# Side-chain swaps in a minibinder against a Treponema transcriptional repressor

The target was a transcriptional repressor from Treponema, possibly a single domain of the protein.

Target sequence: MKKAVSYKHSKQREALFNLLCSTRTHPTAAWLYDKLREDFPHLSQGTVYRNLNILAEQKRIKIINVDGTFAHFDADMSVHNHVICTRCGKVEDAFMPSDEHCDQMAAEISGYRIDSHRFDFFGLCPDCQRLEYDGVL

Starting binder sequence: SILLELYAKDIEDYTETFNKTKERKEKIAIAEAIVEFAEENEEDIIRLFREAGMEDMVERFRKLLKDAQDYLAAQ

A model of the two together, with the target as the first chain:
């Protein structure tokens, strides 16, 4: 294990983490950068991206990389599901009751001990559904 | 890599802003931001640009840092 940079305290990294904790929108690095510039006018984009990688390395946040879109970030470390809009790329939480039957079926099929599962659901968000209905595609 | 491209853009933007800014209080603020940027990112910046064969960018980064430090020392 290399003893590289000490990741002690950074006001910018903690503000980034607190901003992530304050929202459920699973934002991108670009959104976080634009928002944090309100408090850190000379904040660099590289610093934001590096700090996101540090937070993910520390297991304080997740990186959501779905379907070749820009990475989204989530401070909720619990195992939960997501819904992804295939038109606009929006990623939202899908908090659903756990279904132990799926785990039992997977165990029977694979022979694995199944400890958890996660679903990613792909479709159209309400806004994109409305645009399609209105013919604004 | 994404981080390498972002650092290149950061260095370009800091250089332009620092050189363009004439108001003393604002130039101090940008110079301090440049020093802080270097303190957090210098090892990664130098490593990434050297791995990519971009020694000119390492030199640009070091000049930017030195210029910011020299400005702050003169205040």
């Amino acid at each position: 294990m290399k003893k590289a940079v000490s990741y002690k305290h950074s006001k910018q990294r903690e503000a980034l983490f607190n901003l992530l904790c304050s929202t459920r929108t699973h934002p991108t690095a670009a959104w976080l950068y634009d928002k944090l510039r309100e408090d850190f006018p000379h904040l660099s984009q590289g610093t934001v991206y590096r700090n996101l990688n540090i937070l993910a390395e520390q297991k304080r946040i997740k990186i959501i990389n779905v379907d070749g879109t820009f990475a989204h970030f989530d401070a909720d470390m619990s195992v939960h599901n997501h819904v992804i809009c295939t038109r606009c790329g929006k990623v939202e939480d899908a908090f659903m009751p756990s279904d132990e039957h799926c785990d039992q079926m997977a165990a029977e099929i694979s022979g694995y001990r199944i400890d958890s599962h996660r679903f990613d659901f792909f479709g159209l968000c309400p806004d994109c559904q409305r645009l399609e209905y209105d013919g604004v595609l | 890599s994404i981080l390498l491209e972002l650092y290149a853009k950061d260095i370009e933007d800091y250089t332009e802003t620092f050189n363009k800014t004439k108001e003393r209080k604002e130039k101090i603020a940008i110079a301090e931001a440049i020093v802080e940027f270097a303190e957090e990112n210098e090892e990664d910046i130098i490593r990434l640009f050297r791995e990519a064969g971009m020694e000119d960018m390492v030199e640009r980064f070091r000049k930017l840092l030195k210029d910011a430090q020299d400005y702050l020392a003169a205040q």

All structures and effects on binding described here were predicted by computer, and none was measured.

## Step 1: E39D

E39D, in binder helix 2, left predicted binding essentially unchanged. The swap shortened an acidic side chain while keeping its charge. Neither glutamate nor aspartate made a steady contact with the target, and the starting design remained the parent sequence.

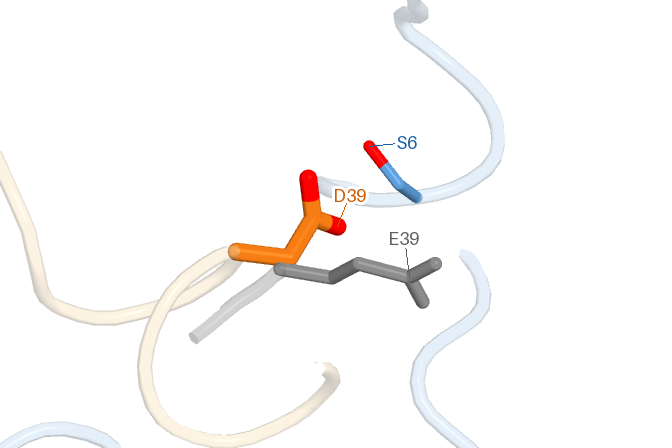
Close-up of E39D and target S6, with the old side chain in gray, the new one in orange and target residues in blue. Dashes in these pictures mark polar contacts in a single prediction; the text counts only contacts that most of the models share.

## Step 2: D44Q

D44Q, in helix 2, gave a large predicted loss and was discarded. D44 had formed a salt bridge with target R50, whereas the neutral glutamine found no lasting partner. In helix 1, binder I2 and L3 also came away from target Y49, and L3 from G46. The charge pair may therefore have helped position the binder as a whole.

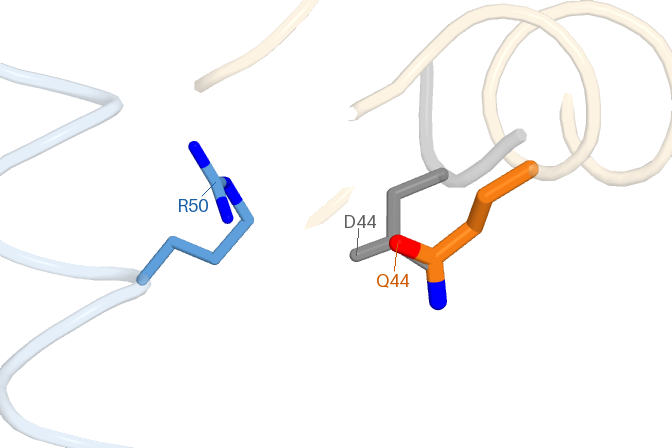
The D44Q swap, shown with target R50.

## Step 3: L6Y

L6Y, in helix 1, had no appreciable predicted effect. Leucine had rested against target Q45, G46 and Y49, and tyrosine kept Q45 and Y49 but not G46. The position appeared to have room for an aromatic ring without profiting from it, and L6 stayed.

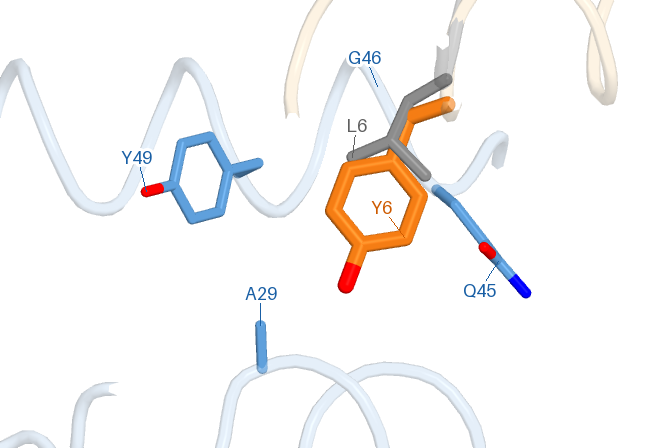
L6Y with target A29, Q45, G46 and Y49.

## Step 4: L3F

With L3F, in helix 1, predicted binding stayed about level. Leucine had touched target G46 and Y49, while the larger ring lay against Y49, R50 and N53. Binder I2 lost its contact with Y49, and L6 its contact with Q45. The new packing may simply have offset the old, and the swap was not kept.

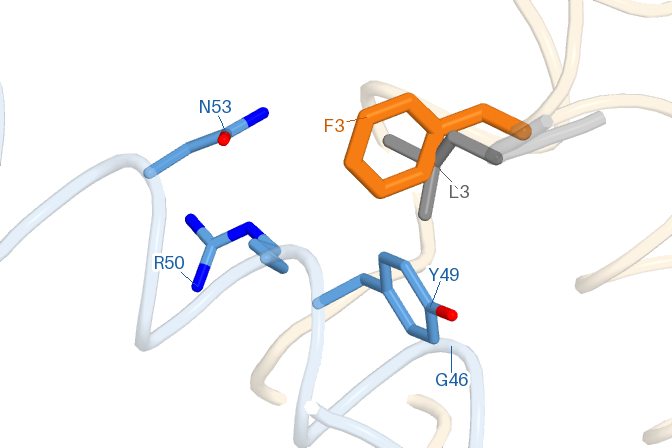
L3F beside target G46, Y49, R50 and N53.

## Step 5: L6Q and E26K

L6Q in helix 1 and E26K in helix 2 together made a poorer predicted binder, and neither was retained. Q6 still met target Q45 and Y49 but no longer G46, while position 26 had no steady target contact with either charge. Tyrosine had given up G46 harmlessly in step 3, so that loss was an unlikely explanation by itself. Glutamine's polarity or the charge reversal could have been responsible, but the pair did not separate them.

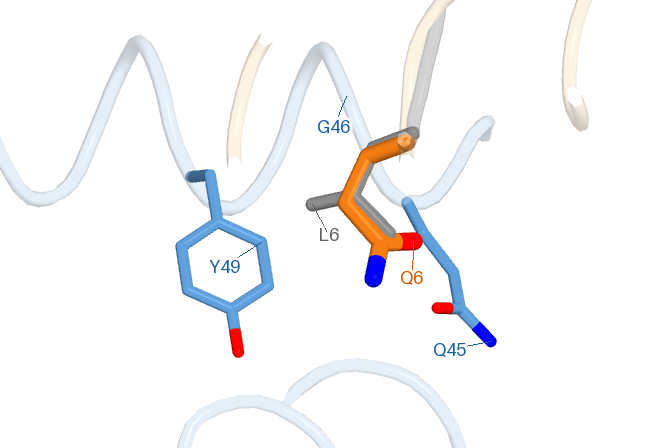
L6Q with target Q45, G46 and Y49.

## Step 6: I30T

I30T, in helix 2, was predicted to bind about as well as the parent sequence. Isoleucine had packed against target H42, which the smaller, more polar threonine only grazed. Close packing here seemed to contribute little, though with nothing gained, I30 stayed.

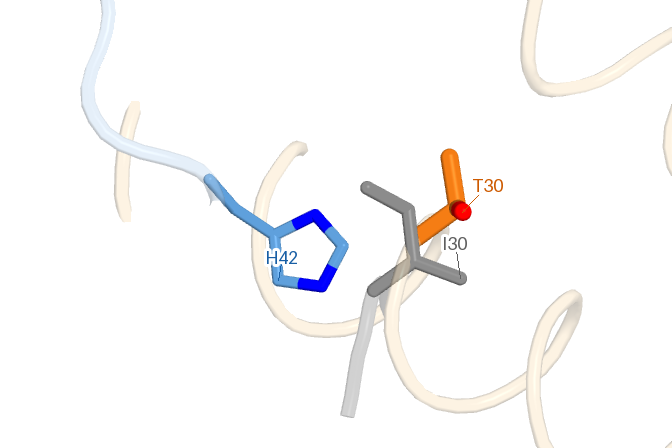
I30T next to target H42.

## Step 7: E40V

The predicted effect of E40V, in helix 2, was neutral, and the swap was not adopted. The backbone of E40 had hydrogen-bonded to target R50, while valine merely brushed T47, R50 and N51. Binder D44 gained packing against R50, and L3 lost touch with Y49. The acidic side chain at position 40 thus looked dispensable.

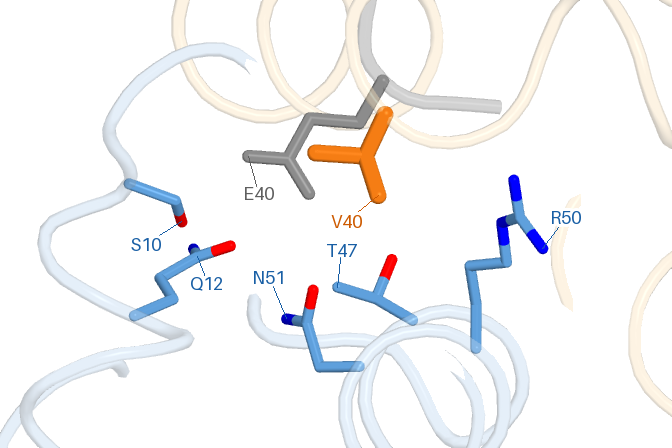
E40V among target S10, Q12, T47, R50 and N51.

## Step 8: A33T

A33T, in helix 2, was predicted to weaken binding and was dropped. Threonine lay against target H42 as alanine had, but the binder shifted. Binder Y7 now packed against target R50, and salt bridges linked binder D10 to R50 and binder E40 to target R13. Meanwhile I2 and L3 left target Y49, and L3 left G46. The branched side chain may have been too bulky for the original fit, and the new salt bridges did not compensate.

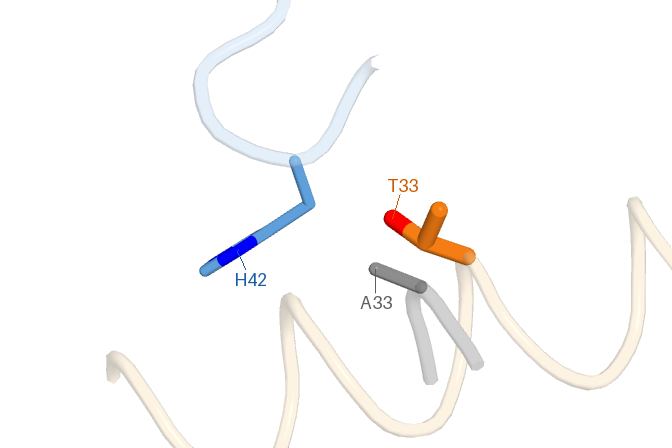
The A33T swap, shown with target H42.

## Step 9: L6P and N41I

Combining L6P in helix 1 with N41I in helix 2 produced a large predicted loss, and both were discarded. L6 had packed against target Q45, G46 and Y49, and N41 had hydrogen-bonded to T47. The variant could not be placed reliably on the target, so its contacts were unknown. Proline tends to disrupt helices and isoleucine has no side-chain group for hydrogen bonding, so either could have done the damage.

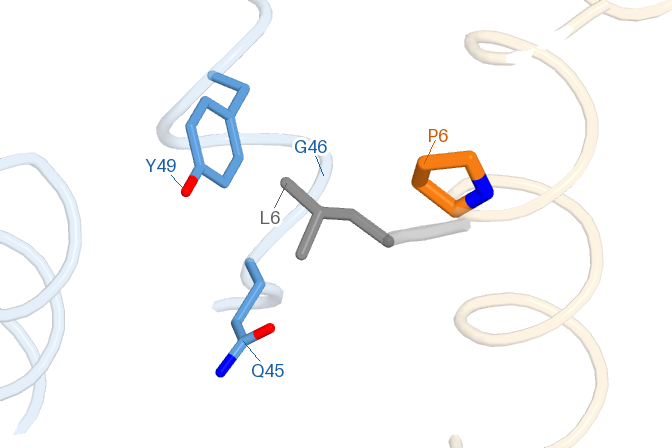
L6P with target Q45, G46 and Y49.

## Step 10: E26Y

E26Y, in helix 2, brought neither a predicted gain nor a loss. Like the glutamate, the tyrosine formed no stable contact with the target, so its extra surface apparently went unused. The parent sequence kept E26.

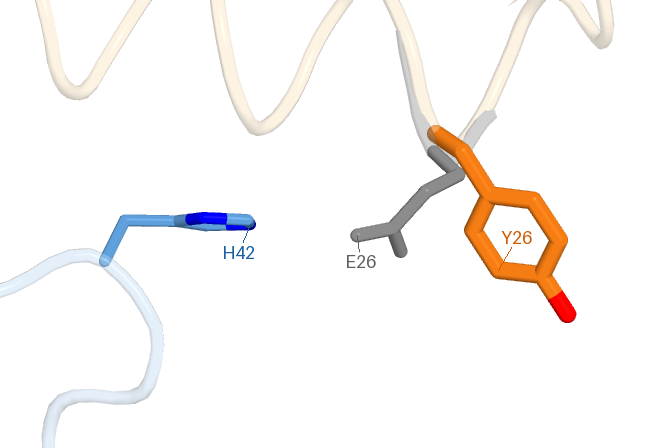
E26Y and target H42.

## Step 11: D10L

D10L, in helix 1, was predicted to impair binding severely and was rejected. D10 had packed against target S44 and hydrogen-bonded both to it and to the backbone of Q45 and G46. Such a spot suits a carboxylate, which can accept bonds from a serine hydroxyl and from backbone amides at the start of a helix. Leucine is similar in shape but can accept none, which probably explained why no dependable binding position emerged.

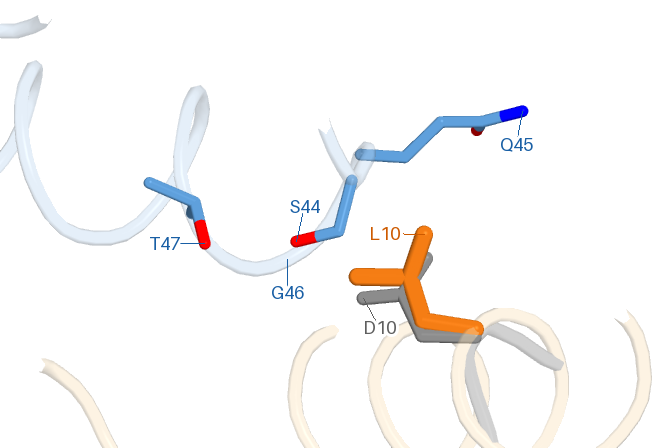
D10L laid onto the earlier design's pose, with target S44, Q45, G46 and T47.

## Step 12: I2L and I30L

I2L in helix 1, paired with I30L in helix 2, made little difference to predicted binding. The leucines took over the isoleucines' contacts, position 2 with target Y49 and position 30 with H42. Neither site seemed sensitive to how the side chain branched, and the parent sequence stood.

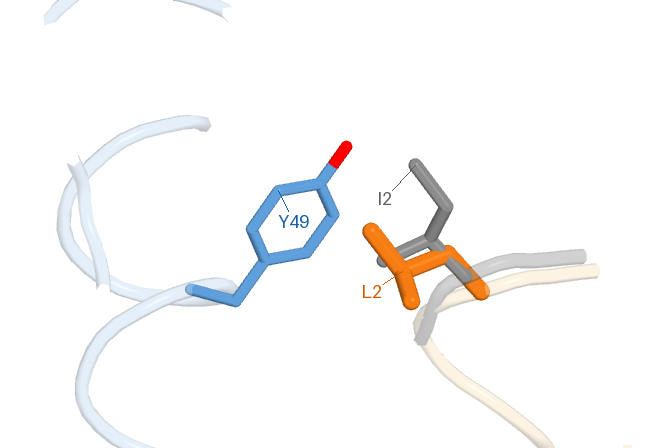
I2L beside target Y49.

## Step 13: D10Y and N41F

D10Y in helix 1 with N41F in helix 2 made a far poorer predicted binder, and neither was kept. Bulky rings replaced the small polar groups that had hydrogen-bonded to target S44, Q45 and G46 (from D10) and to T47 (from N41). The resulting arrangement was too uncertain to assign contacts. Given step 11, losing D10 may have been enough, leaving the cost of N41F unknown.

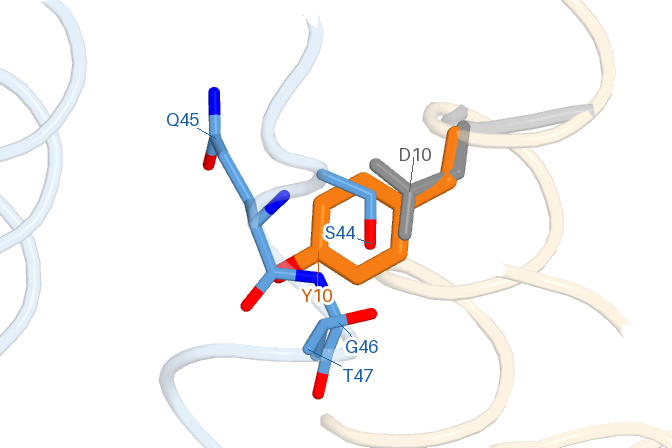
D10Y superimposed on the earlier design's pose, with target S44, Q45, G46 and T47.

## Step 14: F37S

The predicted effect of F37S, in helix 2, was negative, so F37 stayed. Its ring had packed against target S44, whereas serine made only glancing contact with S44 and T47. The large nonpolar side chain probably filled space around S44, and may have shielded that residue's hydrogen bond with binder D10 from water.

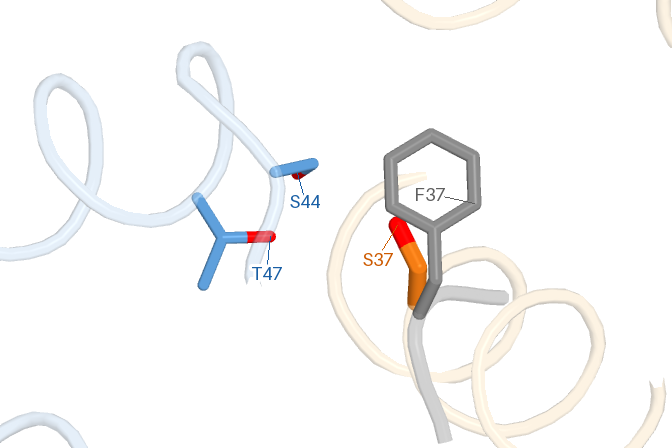
F37S with target S44 and T47.

## Step 15: I2V and L3Q

I2V and L3Q, both in helix 1, left predicted binding roughly where it was and were not carried forward. V2 lacked isoleucine's steady contact with target Y49. Q3 exchanged packing on G46 and Y49 for packing and a hydrogen bond with R50.

Target R50 also gained packing from binder Y7, a salt bridge from D10 and a hydrogen bond from N41. In return, binder L6 lost target Q45, Y7 lost G46, and D10 lost its bond to the Q45 backbone. The contacts gathered around R50 may have balanced these losses.

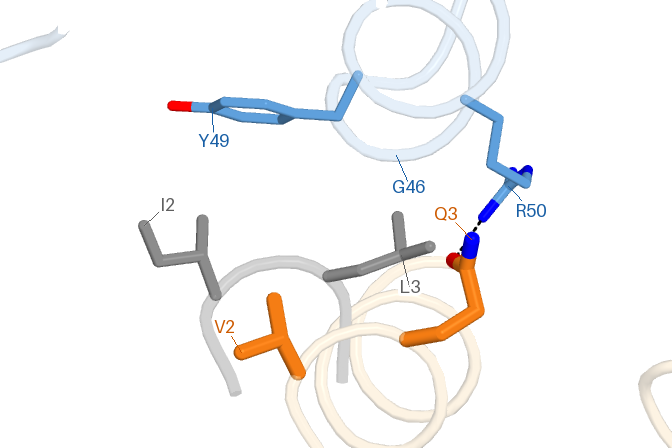
L3Q and I2V with target G46, Y49 and R50.

## Step 16: D10Q

D10Q, in helix 1, was predicted to weaken binding sharply and was discarded. Glutamine can form hydrogen bonds, yet the variant had no convincing placement on the target. Together with the leucine and tyrosine variants, this suggested that polarity was not enough. Target S44 and the Q45 and G46 backbone seemed to need aspartate's charge, its short reach, or both.

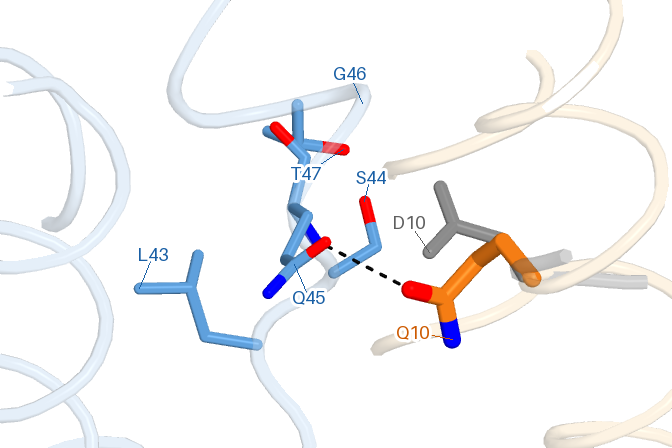
D10Q laid onto the earlier design's pose, with target L43, S44, Q45, G46 and T47.

## Step 17: L3F and E43T

L3F in helix 1 together with E43T in helix 2 gave no clear predicted change. F3 lay against target Y49 and R50, where leucine had met G46 and Y49. Position 43 made no steady target contact before or after. The result echoed step 4, and the starting design remained the parent sequence.

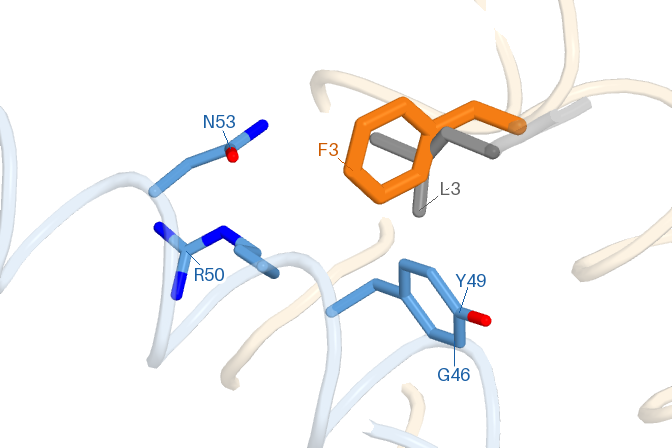
L3F near target G46, Y49, R50 and N53.

## Step 18: Y7F

Y7F, in helix 1, gave a predicted gain and became the new parent sequence. Tyrosine had packed against target G46. Phenylalanine, the same ring without the hydroxyl, kept that contact and also lay against R50, as did binder N41 and D44. Removing the hydroxyl may have let the arginine settle more snugly among these side chains. Tyrosine had also reached R50 in steps 8 and 15 without a predicted gain, so that contact alone was probably not the whole explanation.

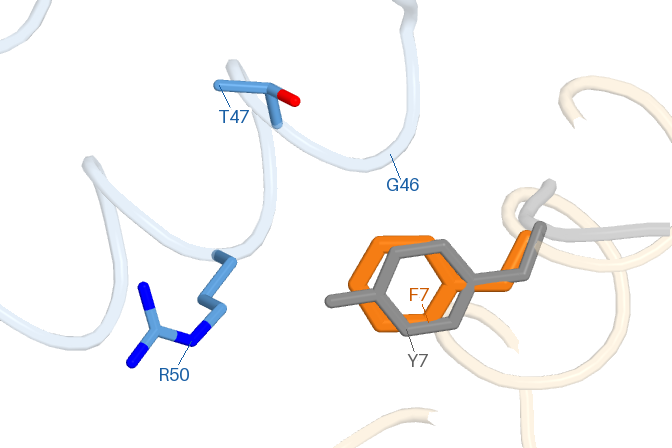
Y7F with target G46, T47 and R50.

## Step 19: E39D and E40Q

E39D and E40Q, made together in helix 2 of the Y7F parent sequence, were predicted to strengthen binding, and both were kept. D39 formed a salt bridge with target K8, whereas E39 had lacked a steady partner. Q40 retained the bond from its backbone to target R50 but lost the hydrogen bond that E40 made to S10 in this parent.

The new charge pair was a plausible source of the gain. However, E39D alone had been neutral in step 1 and had formed no bridge, so its value may have depended on Q40, F7 or both. Neither swap could be credited separately.

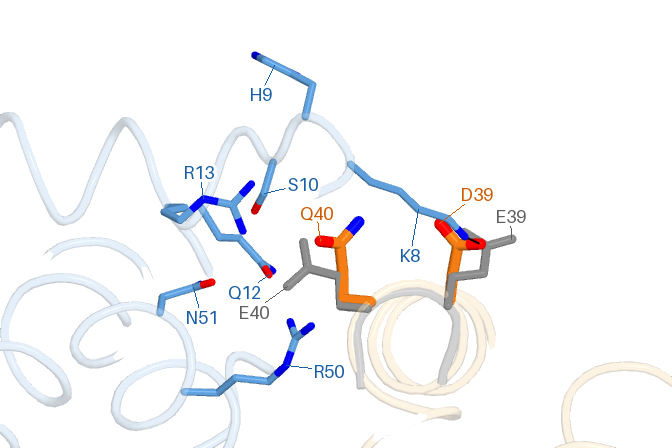
E40Q and E39D with target K8, H9, S10, Q12, R13, R50 and N51.

## The final design and what the target wants

The best design carried Y7F, E39D and E40Q. It was a far better predicted binder than the start, with a confidently modelled interface.

Final binder sequence: SILLELFAKDIEDYTETFNKTKERKEKIAIAEAIVEFADQNEEDIIRLFREAGMEDMVERFRKLLKDAQDYLAAQ

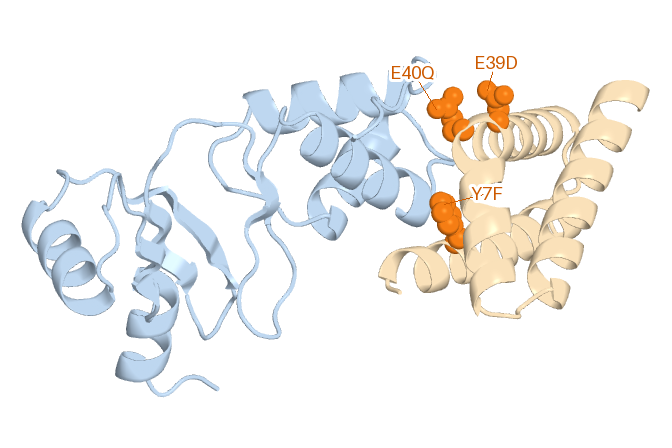
The whole final complex, with the target in pale blue, the binder in pale orange and the side chains that differ from the start as orange spheres.

The predictions favored a binder anchored around target S44 to T47 and R50. At the first site they called for aspartate at binder position 10, bonding to S44 and the Q45 and G46 backbone, and a large ring at 37 against S44. Binder Y14 also packed on S44 and bonded to the H42 backbone, but was never varied. Around target R50 they favored an acid at binder 44 and phenylalanine over tyrosine at 7. Binder N41 bonded to both T47 and R50 in the final design, though it was never changed alone. D39 with Q40 was favored as a pair, with D39 reaching target K8.

Binder position 33, against target H42, did better with the small alanine. Position 6 accepted leucine or tyrosine against target Q45 and Y49, while positions 2, 3 and 30 tolerated the alternatives tried.

The predictions argued against replacing D10, neutralizing D44, shrinking F37 or enlarging A33. Proline or glutamine at 6 and hydrophobic residues at 41 also warranted caution, although they appeared only in paired swaps.